Substitutions in a minibinder against isopentenyl-diphosphate delta-isomerase

The target is isopentenyl-diphosphate delta-isomerase from Sphingobacterium.

Target sequence: MIVEEYVILVDQDDREIGEMEKQEAHLQNKKHRAFSVFLLDASGNIILQQRADSKYHSPGLWTNACCGHPRPKESTIDAAKRRTFEELAIHIDIEEILQLSYEEELDNGLWENEYDHIFVGRYNQEISNPNPEEVKNLKYIPKEELERDLAENPENYTFWFKLIFPKIKQYLA

Starting minibinder sequence: QLVRRRIIMTLYYLYMQPNPSKEDWQALIDDTEAELARPGLSDEDRRAFEVALRASEINYERAQ

Modelled complex:
């Protein structure tokens, strides 16, 4: 289902400069506000999702627990909690640890041009009802094993996960 | 405005299909080129159509 959603357009300093329909922002390479959520389980494993095959970009690739965009007038942490519930059916406690910007053309003519707010948290319960329209699969992986898999099979991961994880792995202990 | 929205929504529809054909992408290319050829396009519409055309051509080359 194609649902019209708006994102917050930002400049290089995360100052709000407008809004645009989400798909158009990715098509026109417009920088917009985003979030990335990284979660650990009770054993310290990193919780990854595999993006559903129906996702319009980066389908089937592995990434952090949740990514998305605040809507106009929505705080970034509220958006992170909202999307995590919509995709994984869980309620999380998270803390913002880092902000970074990236711009990358994907192989299908779309762009990821984001000012990304990175959140970390711990979720010690079972994730039993992930939304299959968003999430194909989940994986719980120790940090050392993830580092090895990224080195050996980088093509299985989203570009932003490969960019972000090395910068934040010290916070995933 | 309505034509821009139609072109963009058709592009998204094709992105969501498991394996769009070259014919599917060619039809969108043809529609988008027809719109670019119309007189009186705003700068905003022209940019949107140019970007949509580029994306469609990329996917045409990759399609079976």
């Amino acid at each position: 289902m194609i649902v019209e959603e708006y994102v917050i357009l930002v400049d290089q300093d995360d100052r709000e400069i407008g809004e645009m329909e989400k798909q158009e922002a990715h098509l026109q390479n417009k920088k917009h506000r985003a979030f990335s959520v990284f979660l650990l389980d009770a054993s310290g494993n990193i919780i990854l999702q595999q993006r559903a095959d129906s996702k319009y970009h980066s389908p089937g690739l592995w990434t952090n627990a949740c990514c998305g965009h605040p809507r106009p007038k929505e705080s970034t942490i509220d958006a992170a909690k909202r999307r995590t519930f919509e995709e994984l059916a869980i309620h999380i406690d998270i803390e913002e640890i880092l902000q970074l910007s990236y711009e990358e053309e994907l192989d299908n003519g779309l762009w990821e041009n984001e000012y990304d707010h990175i959140f970390v948290g711990r979720y010690n319960q079972e994730i039993s009802n992930p939304n299959p329209e968003e999430v194909k699969n989940l994986k719980y992986i120790p940090k050392e094993e993830l580092e090895r898999d990224l080195a050996e099979n980088p093509e299985n991961y989203t570009f932003w996960f490969k960019l972000i994880f090395p910068k934040i792995k010290q916070y995933l202990a | 405005q309505l034509v821009r929205r139609r072109i963009i929504m058709t592009l998204y529809y094709l992105y969501m299909q498991p394996n769009p054909s070259k014919e599917d992408w060619q039809a969108l290319i043809d529609d988008t080129e027809a719109e670019l050829a119309r007189p009186g396009l705003s700068d905003e519409d022209r940019r949107a159509f140019e970007v949509a055309l580029r994306a469609s051509e990329i996917n045409y080359e990759r399609a079976q």

All structures here are models, and the effects on binding are estimated from them without experimental testing.

What does A55S, in the binder's third helix, do to the starting sequence? Predicted affinity is lower. Ala55 lightly contacts the target's Leu27, Asn108 and Gly109, whereas the serine mutant cannot be placed reliably on the target. A hydroxyl may be costly to bury here without a hydrogen-bond partner. The starting design remains the parent sequence, on which each mutant is built until a better one replaces it.

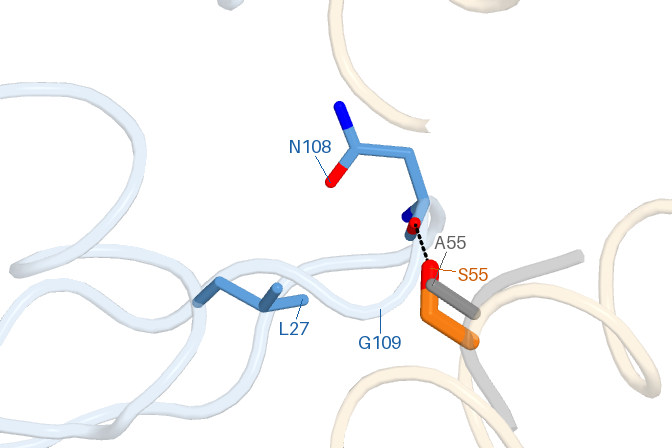
A55S, with the old side chain in gray, the new one in orange, and target residues Leu27, Asn108 and Gly109 in blue. Throughout, dashed lines are the polar contacts of just the one model drawn; the text goes by what most predictions agree on, which may be fewer bonds.

How does I8M, in the binder's first helix, compare? Predicted affinity is about the same, and isoleucine stays. Ile8 rests against the target's Glu24, while methionine lies against nearby Leu27, apparently trading one packing contact for another of similar value.

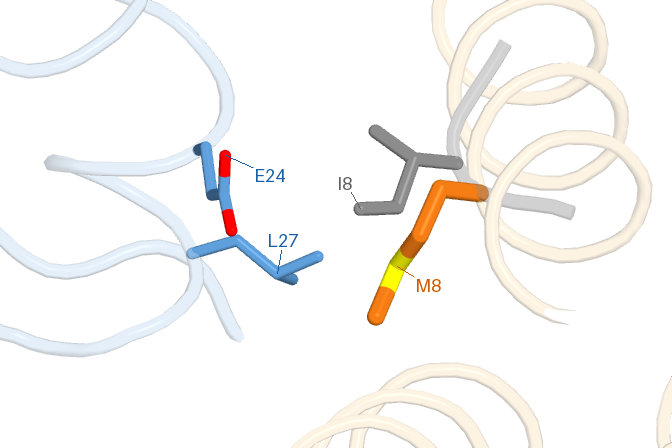
I8M beside target residues Glu24 and Leu27.

What happens when A55H puts a ring at binder position 55? This mutant is predicted to bind worse and has no dependable modeled placement. Histidine may be too bulky or too polar for the spot that alanine occupies beside the target's Leu27, Asn108 and Gly109.

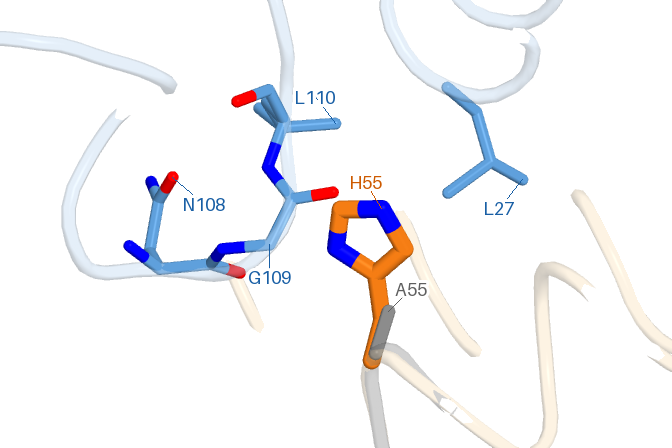
A55H overlaid on the parent's pose, with target residues Leu27, Asn108, Gly109 and Leu110.

What is the effect of R54K, in the third helix? It is expected to reduce affinity. The binder's Arg54 forms a salt bridge with Glu105 on a target strand, and with lysine the binding arrangement becomes uncertain. Since both are positive, arginine's longer reach or broader hydrogen-bonding group may matter beyond charge.

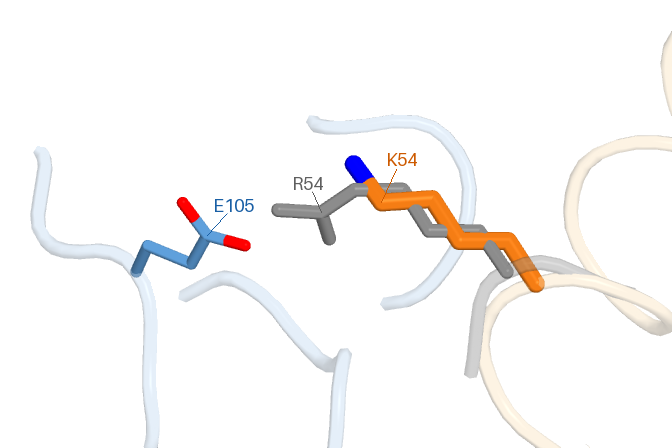
R54K with the target's Glu105.

How does the first-helix substitution L11R fare? Predicted affinity is lower. The binder's Leu11 makes a hydrophobic contact with Leu27 on a target helix. The mutant yields no trustworthy model of the complex, but a charged group would plausibly be a poor partner for that nonpolar side chain.

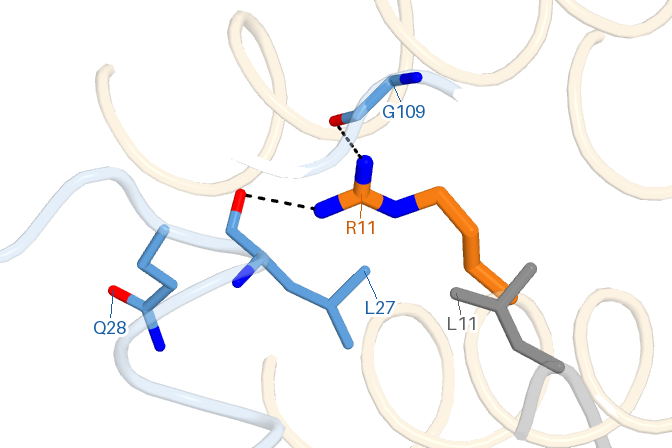
L11R near target residues Leu27, Gln28 and Gly109.

What follows when Y12F removes a hydroxyl from the first helix? Predicted affinity is much higher, and this mutant becomes the parent sequence. Tyr12 lies against the target's Ile2 and Gln23. Phenylalanine keeps Gln23 and exchanges Ile2 for Tyr56 and Leu110, and the binder's Tyr15 also gains contact with the target's Tyr56. Without its hydroxyl, the ring seems able to settle into a more hydrophobic setting.

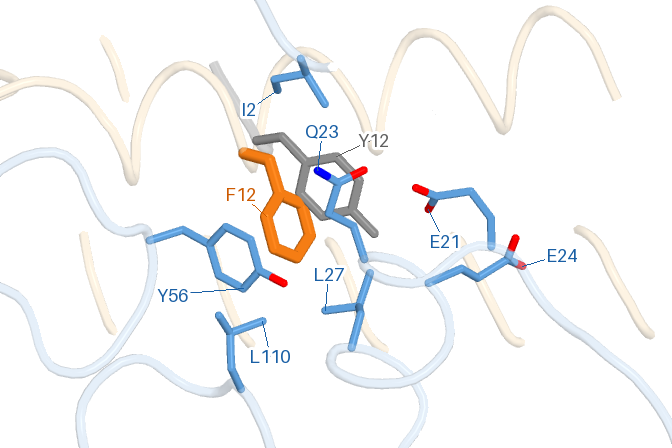
Y12F among target residues including Ile2, Gln23, Tyr56 and Leu110.

What does A52L+I58Y do by enlarging two side chains in the third helix? The mutant is predicted to bind far worse. In the parent sequence, Ala52 grazes the target's Leu27 and Ile58 sits against its Asn108. The mutant has no reliable docking arrangement. Crowding is a possible cause, though neither substitution can be singled out.

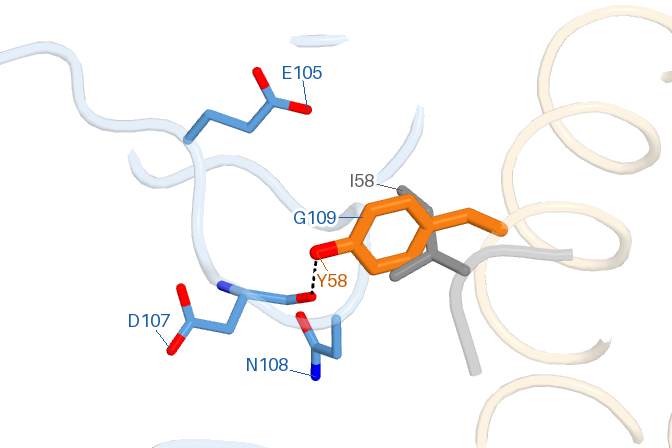
I58Y with target residues Glu105, Asp107, Asn108 and Gly109.

How does N59H, further along the third helix, affect binding? It is expected to reduce affinity sharply. The binder's Asn59 nestles against Asn108 in a target loop and hydrogen-bonds to its backbone. Histidine leaves the complex poorly defined, perhaps because its ring cannot reproduce the geometry of the smaller amide.

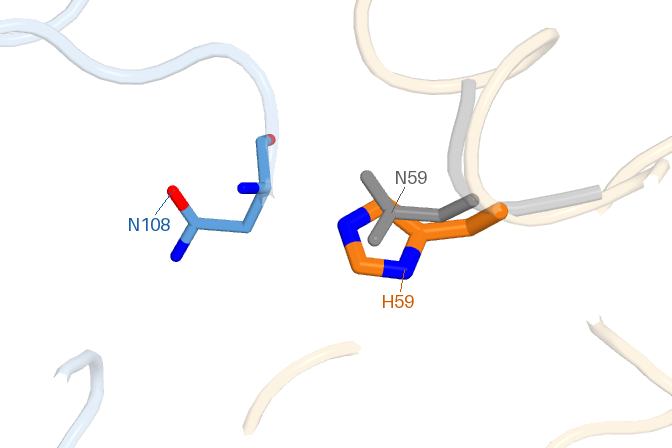
N59H beside the target's Asn108.

What comes of R47M+R54P, both in the third helix? Predicted affinity is lower. Binder residue 47 only brushes the target's Gln28 in either form, but Pro54 gives up the salt bridge to Glu105. The binder's Ile58 and Asn59 also lose their packing against target Asn108, although its Ala55 moves against target Gly109. Proline is the likelier cause, since it removes a charge pair and can distort a helix, but this pairing does not isolate it.

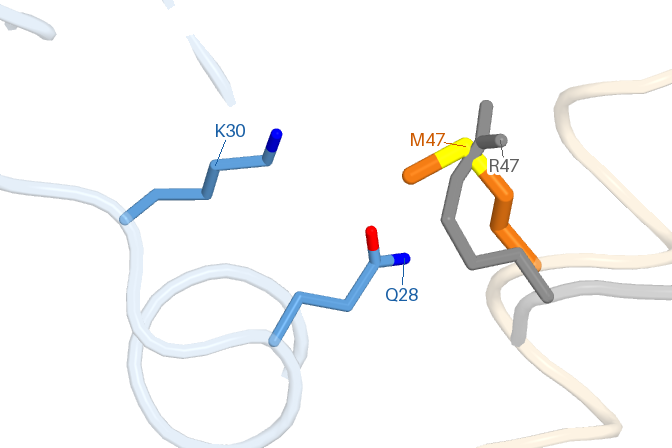
R47M near target residues Gln28 and Lys30.

What happens when M9A shortens a side chain in the first helix? The mutant is predicted to bind better, so M9A joins Y12F in the parent sequence. Both methionine and alanine make only marginal contact with the target's Ile2 in this background, and the contacts do not explain the gain.

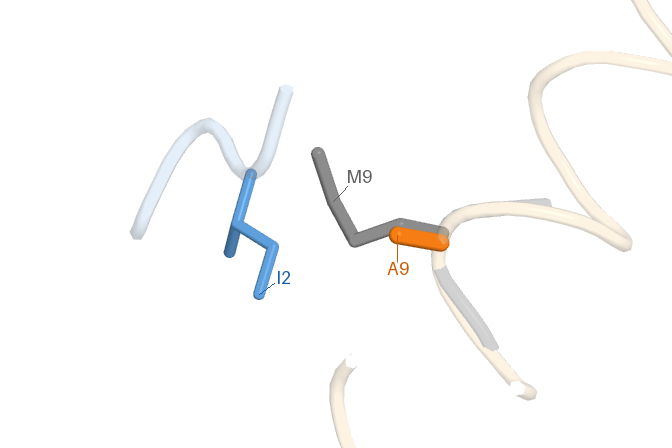
M9A with the target's Ile2.

How does R47S, in the third helix, compare with this new parent sequence? Predicted affinity is essentially unchanged, and the substitution is not kept. The binder's Arg47 lies near the target's Lys30, another positive residue, while serine just reaches the target's Gln28. Any repulsion relieved at this position appears to matter little.

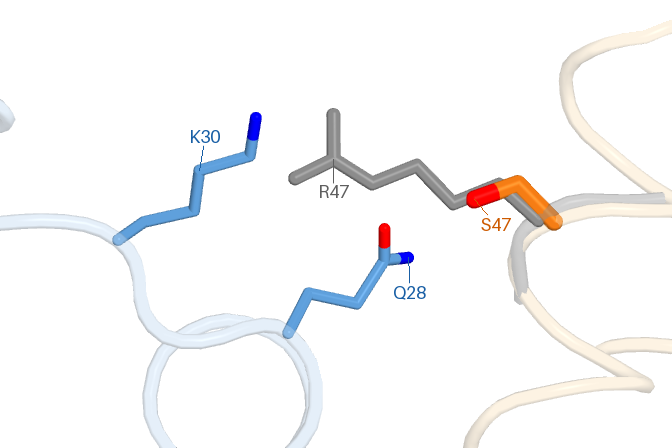
R47S near target residues Gln28 and Lys30.

What does A55L do by placing a larger nonpolar side chain in the third helix? Predicted affinity is much lower. Leucine presses against the target's Gly109, and the binder's Arg5 and Ile8 gain packing with target Glu4 and Gln23, respectively. However, the binder loses Leu11's contact with Leu27, Arg54's salt bridge to Glu105 and Asn59's hydrogen bond to Asn108. The extra bulk seems to wedge the surfaces out of alignment. Together with serine and histidine, this suggests that position 55 needs to be both small and nonpolar.

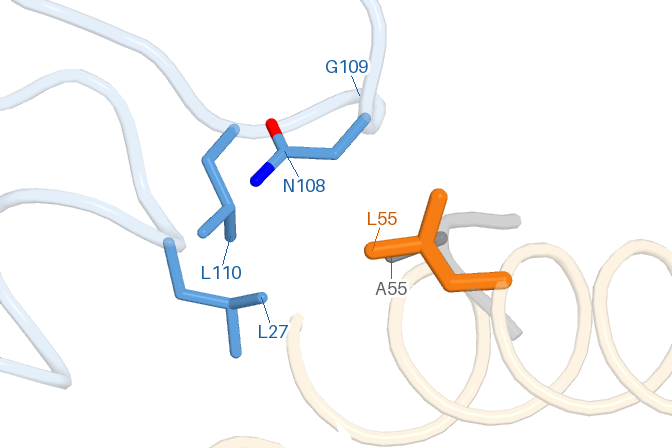
A55L among target residues Leu27, Asn108, Gly109 and Leu110.

What is the result of R5P, early in the first helix? It is expected to reduce affinity. In the current parent sequence, Arg5 hydrogen-bonds to the target's Tyr6. Proline makes no consistent contact, and the binder's Ile8 loses its packing against target Leu27. Both the missing hydrogen bond and a disturbed helix could contribute.

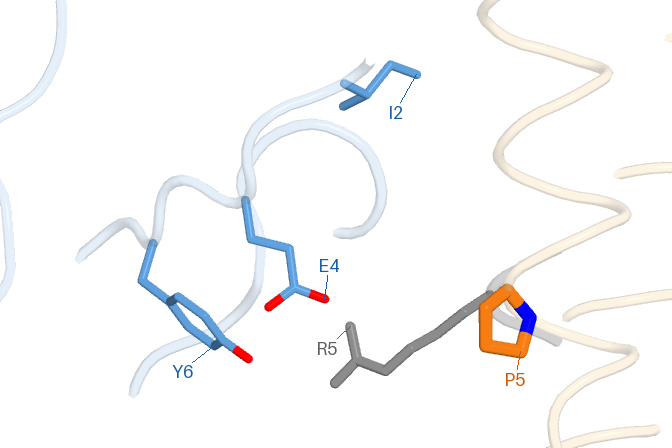
R5P with target residues Ile2, Glu4 and Tyr6.

How does Y15L+R62K, which alters the first and third helices, fare? This pair is expected to enhance affinity, and both substitutions enter the parent sequence. Leu15 keeps tyrosine's packing against the target's Tyr56, Asn108 and Leu110, without its hydrogen bond to the Asn108 backbone. Lys62 keeps arginine's hydrogen bond to the backbone of target Asp107, but loses the packing and salt bridge with that residue. Meanwhile, the binder's Ala55 settles against target Gly109. A closer fit may outweigh the lost polar interactions, though the share due to each substitution is unknown.

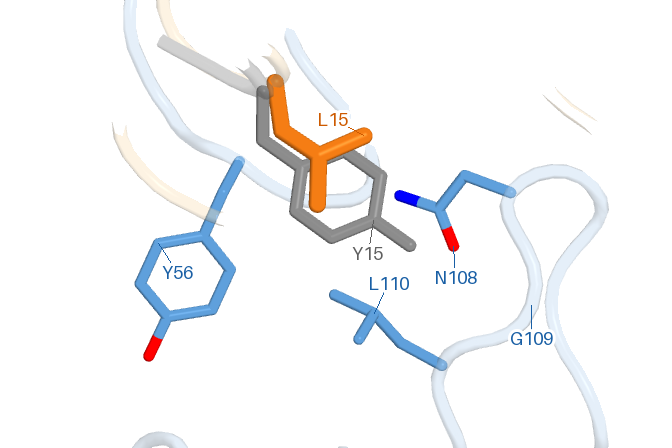
Y15L among target residues Tyr56, Asn108, Gly109 and Leu110.

What happens when V51A trims a side chain in the third helix? Predicted affinity is higher, and V51A is carried forward. Alanine rests against the target's Leu27 as valine does, while the binder's Leu15 loses its packing with target Tyr56. These contacts offer no clear reason for the gain, though alanine's greater tendency to form a helix might help.

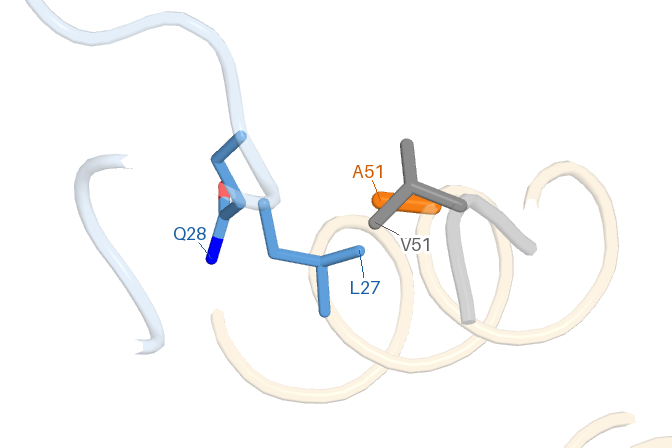
V51A beside target residues Leu27 and Gln28.

What does N59T do with a different polar side chain in the third helix? The mutant is predicted to bind worse. Threonine only skims the target's Asn108 and lacks asparagine's hydrogen bond to its backbone. The binder's Leu15 also loses packing there, although its Ile8 and Ala9 gain contact with target Gln23 and Ile2, respectively. Threonine's hydroxyl probably cannot reach as far as the amide.

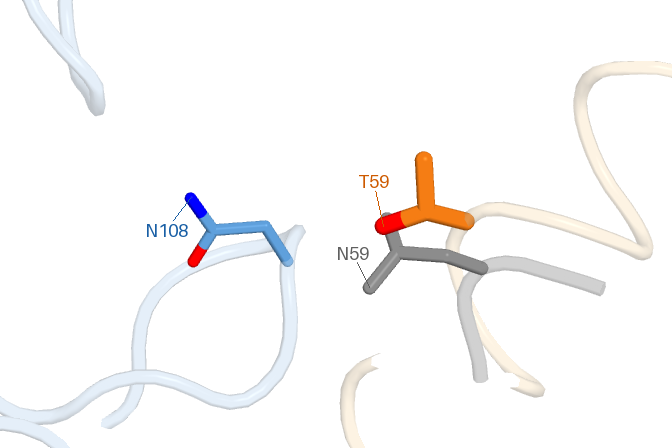
N59T beside the target's Asn108.

How does R5K, in the first helix, compare? The mutant is predicted to bind about equally well, so arginine stays. In this parent sequence, Arg5 both lies against the target's Glu4 and forms a salt bridge with it. Lysine retains only the bridge, suggesting that either positive side chain can supply what proline cannot.

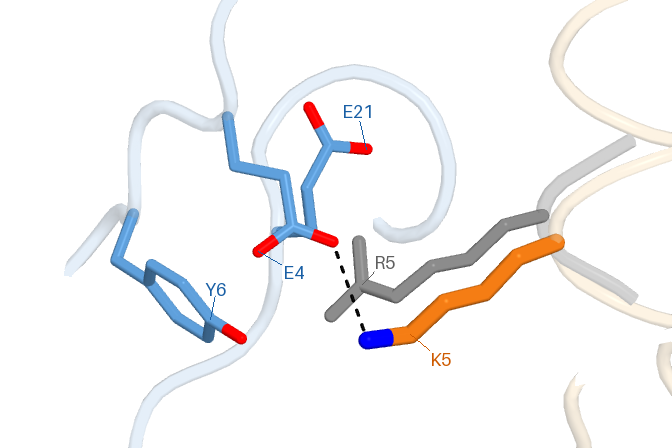
R5K with target residues Glu4, Tyr6 and Glu21.

What follows when N59I makes binder position 59 hydrophobic? Predicted affinity is much lower. Isoleucine still sits against the target's Asn108, but its side chain cannot form the hydrogen bond. The binder's Leu11 and Leu15 also lose their packing with target Leu27 and Asn108, respectively. As with histidine and threonine, the likely lesson is that asparagine's shape and hydrogen bond together help align the interface.

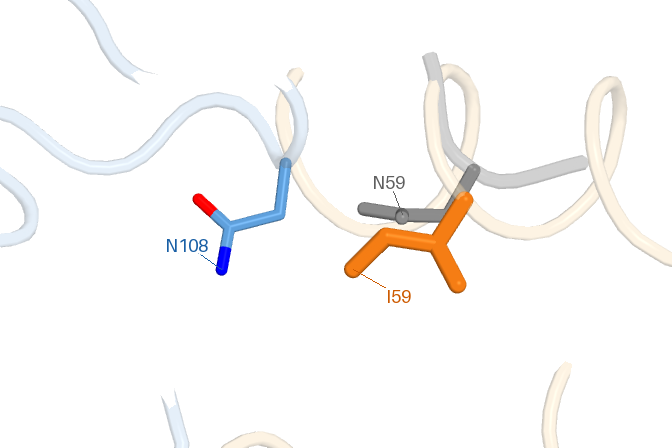
N59I beside the target's Asn108.

The best design overall carries M9A+Y12F+Y15L+V51A+R62K and is predicted to bind far better than the starting sequence, with a confidently modeled interface.

Its sequence is: QLVRRRIIATLFYLLMQPNPSKEDWQALIDDTEAELARPGLSDEDRRAFEAALRASEINYEKAQ

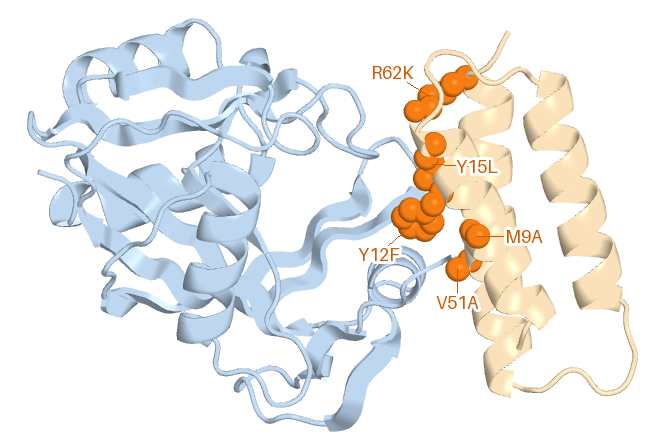
The whole final complex, with the target in pale blue, the binder in pale orange, and side chains that differ from the start as orange spheres.

Against this target, the predictions favor a hydrophobic face on the binder's first helix. Phenylalanine at position 12, against the target's Gln23, Tyr56 and Leu110, gives the clearest predicted gain. Nearby, the binder's Leu15 meets target Asn108 and Leu110, and its Met16 meets target Tyr56. The target's Leu27 is covered by the binder's Ile8, Leu11 and Ala51, with methionine tolerated at position 8. Alanine is preferred to the alternatives tried at binder positions 9, 51 and 55, the last lying against the target's Gly109.

Around that core, the models favor positive side chains facing the target's acidic residues: Arg4 with Glu24, arginine or lysine at position 5 with Glu4, and arginine in particular at position 54 with Glu105. The target's Asp107 and Asn108 offer backbone hydrogen bonds to the binder's Lys62 and Asn59, respectively, with Ile58 packed alongside. Asn59 outperforms every replacement tried, while Leu15 and Lys62 are supported only as a pair. The predictions argue against a charge at binder position 11, added bulk or polarity at 55, enlarging 52 and 58 together, and proline in the contacting helices.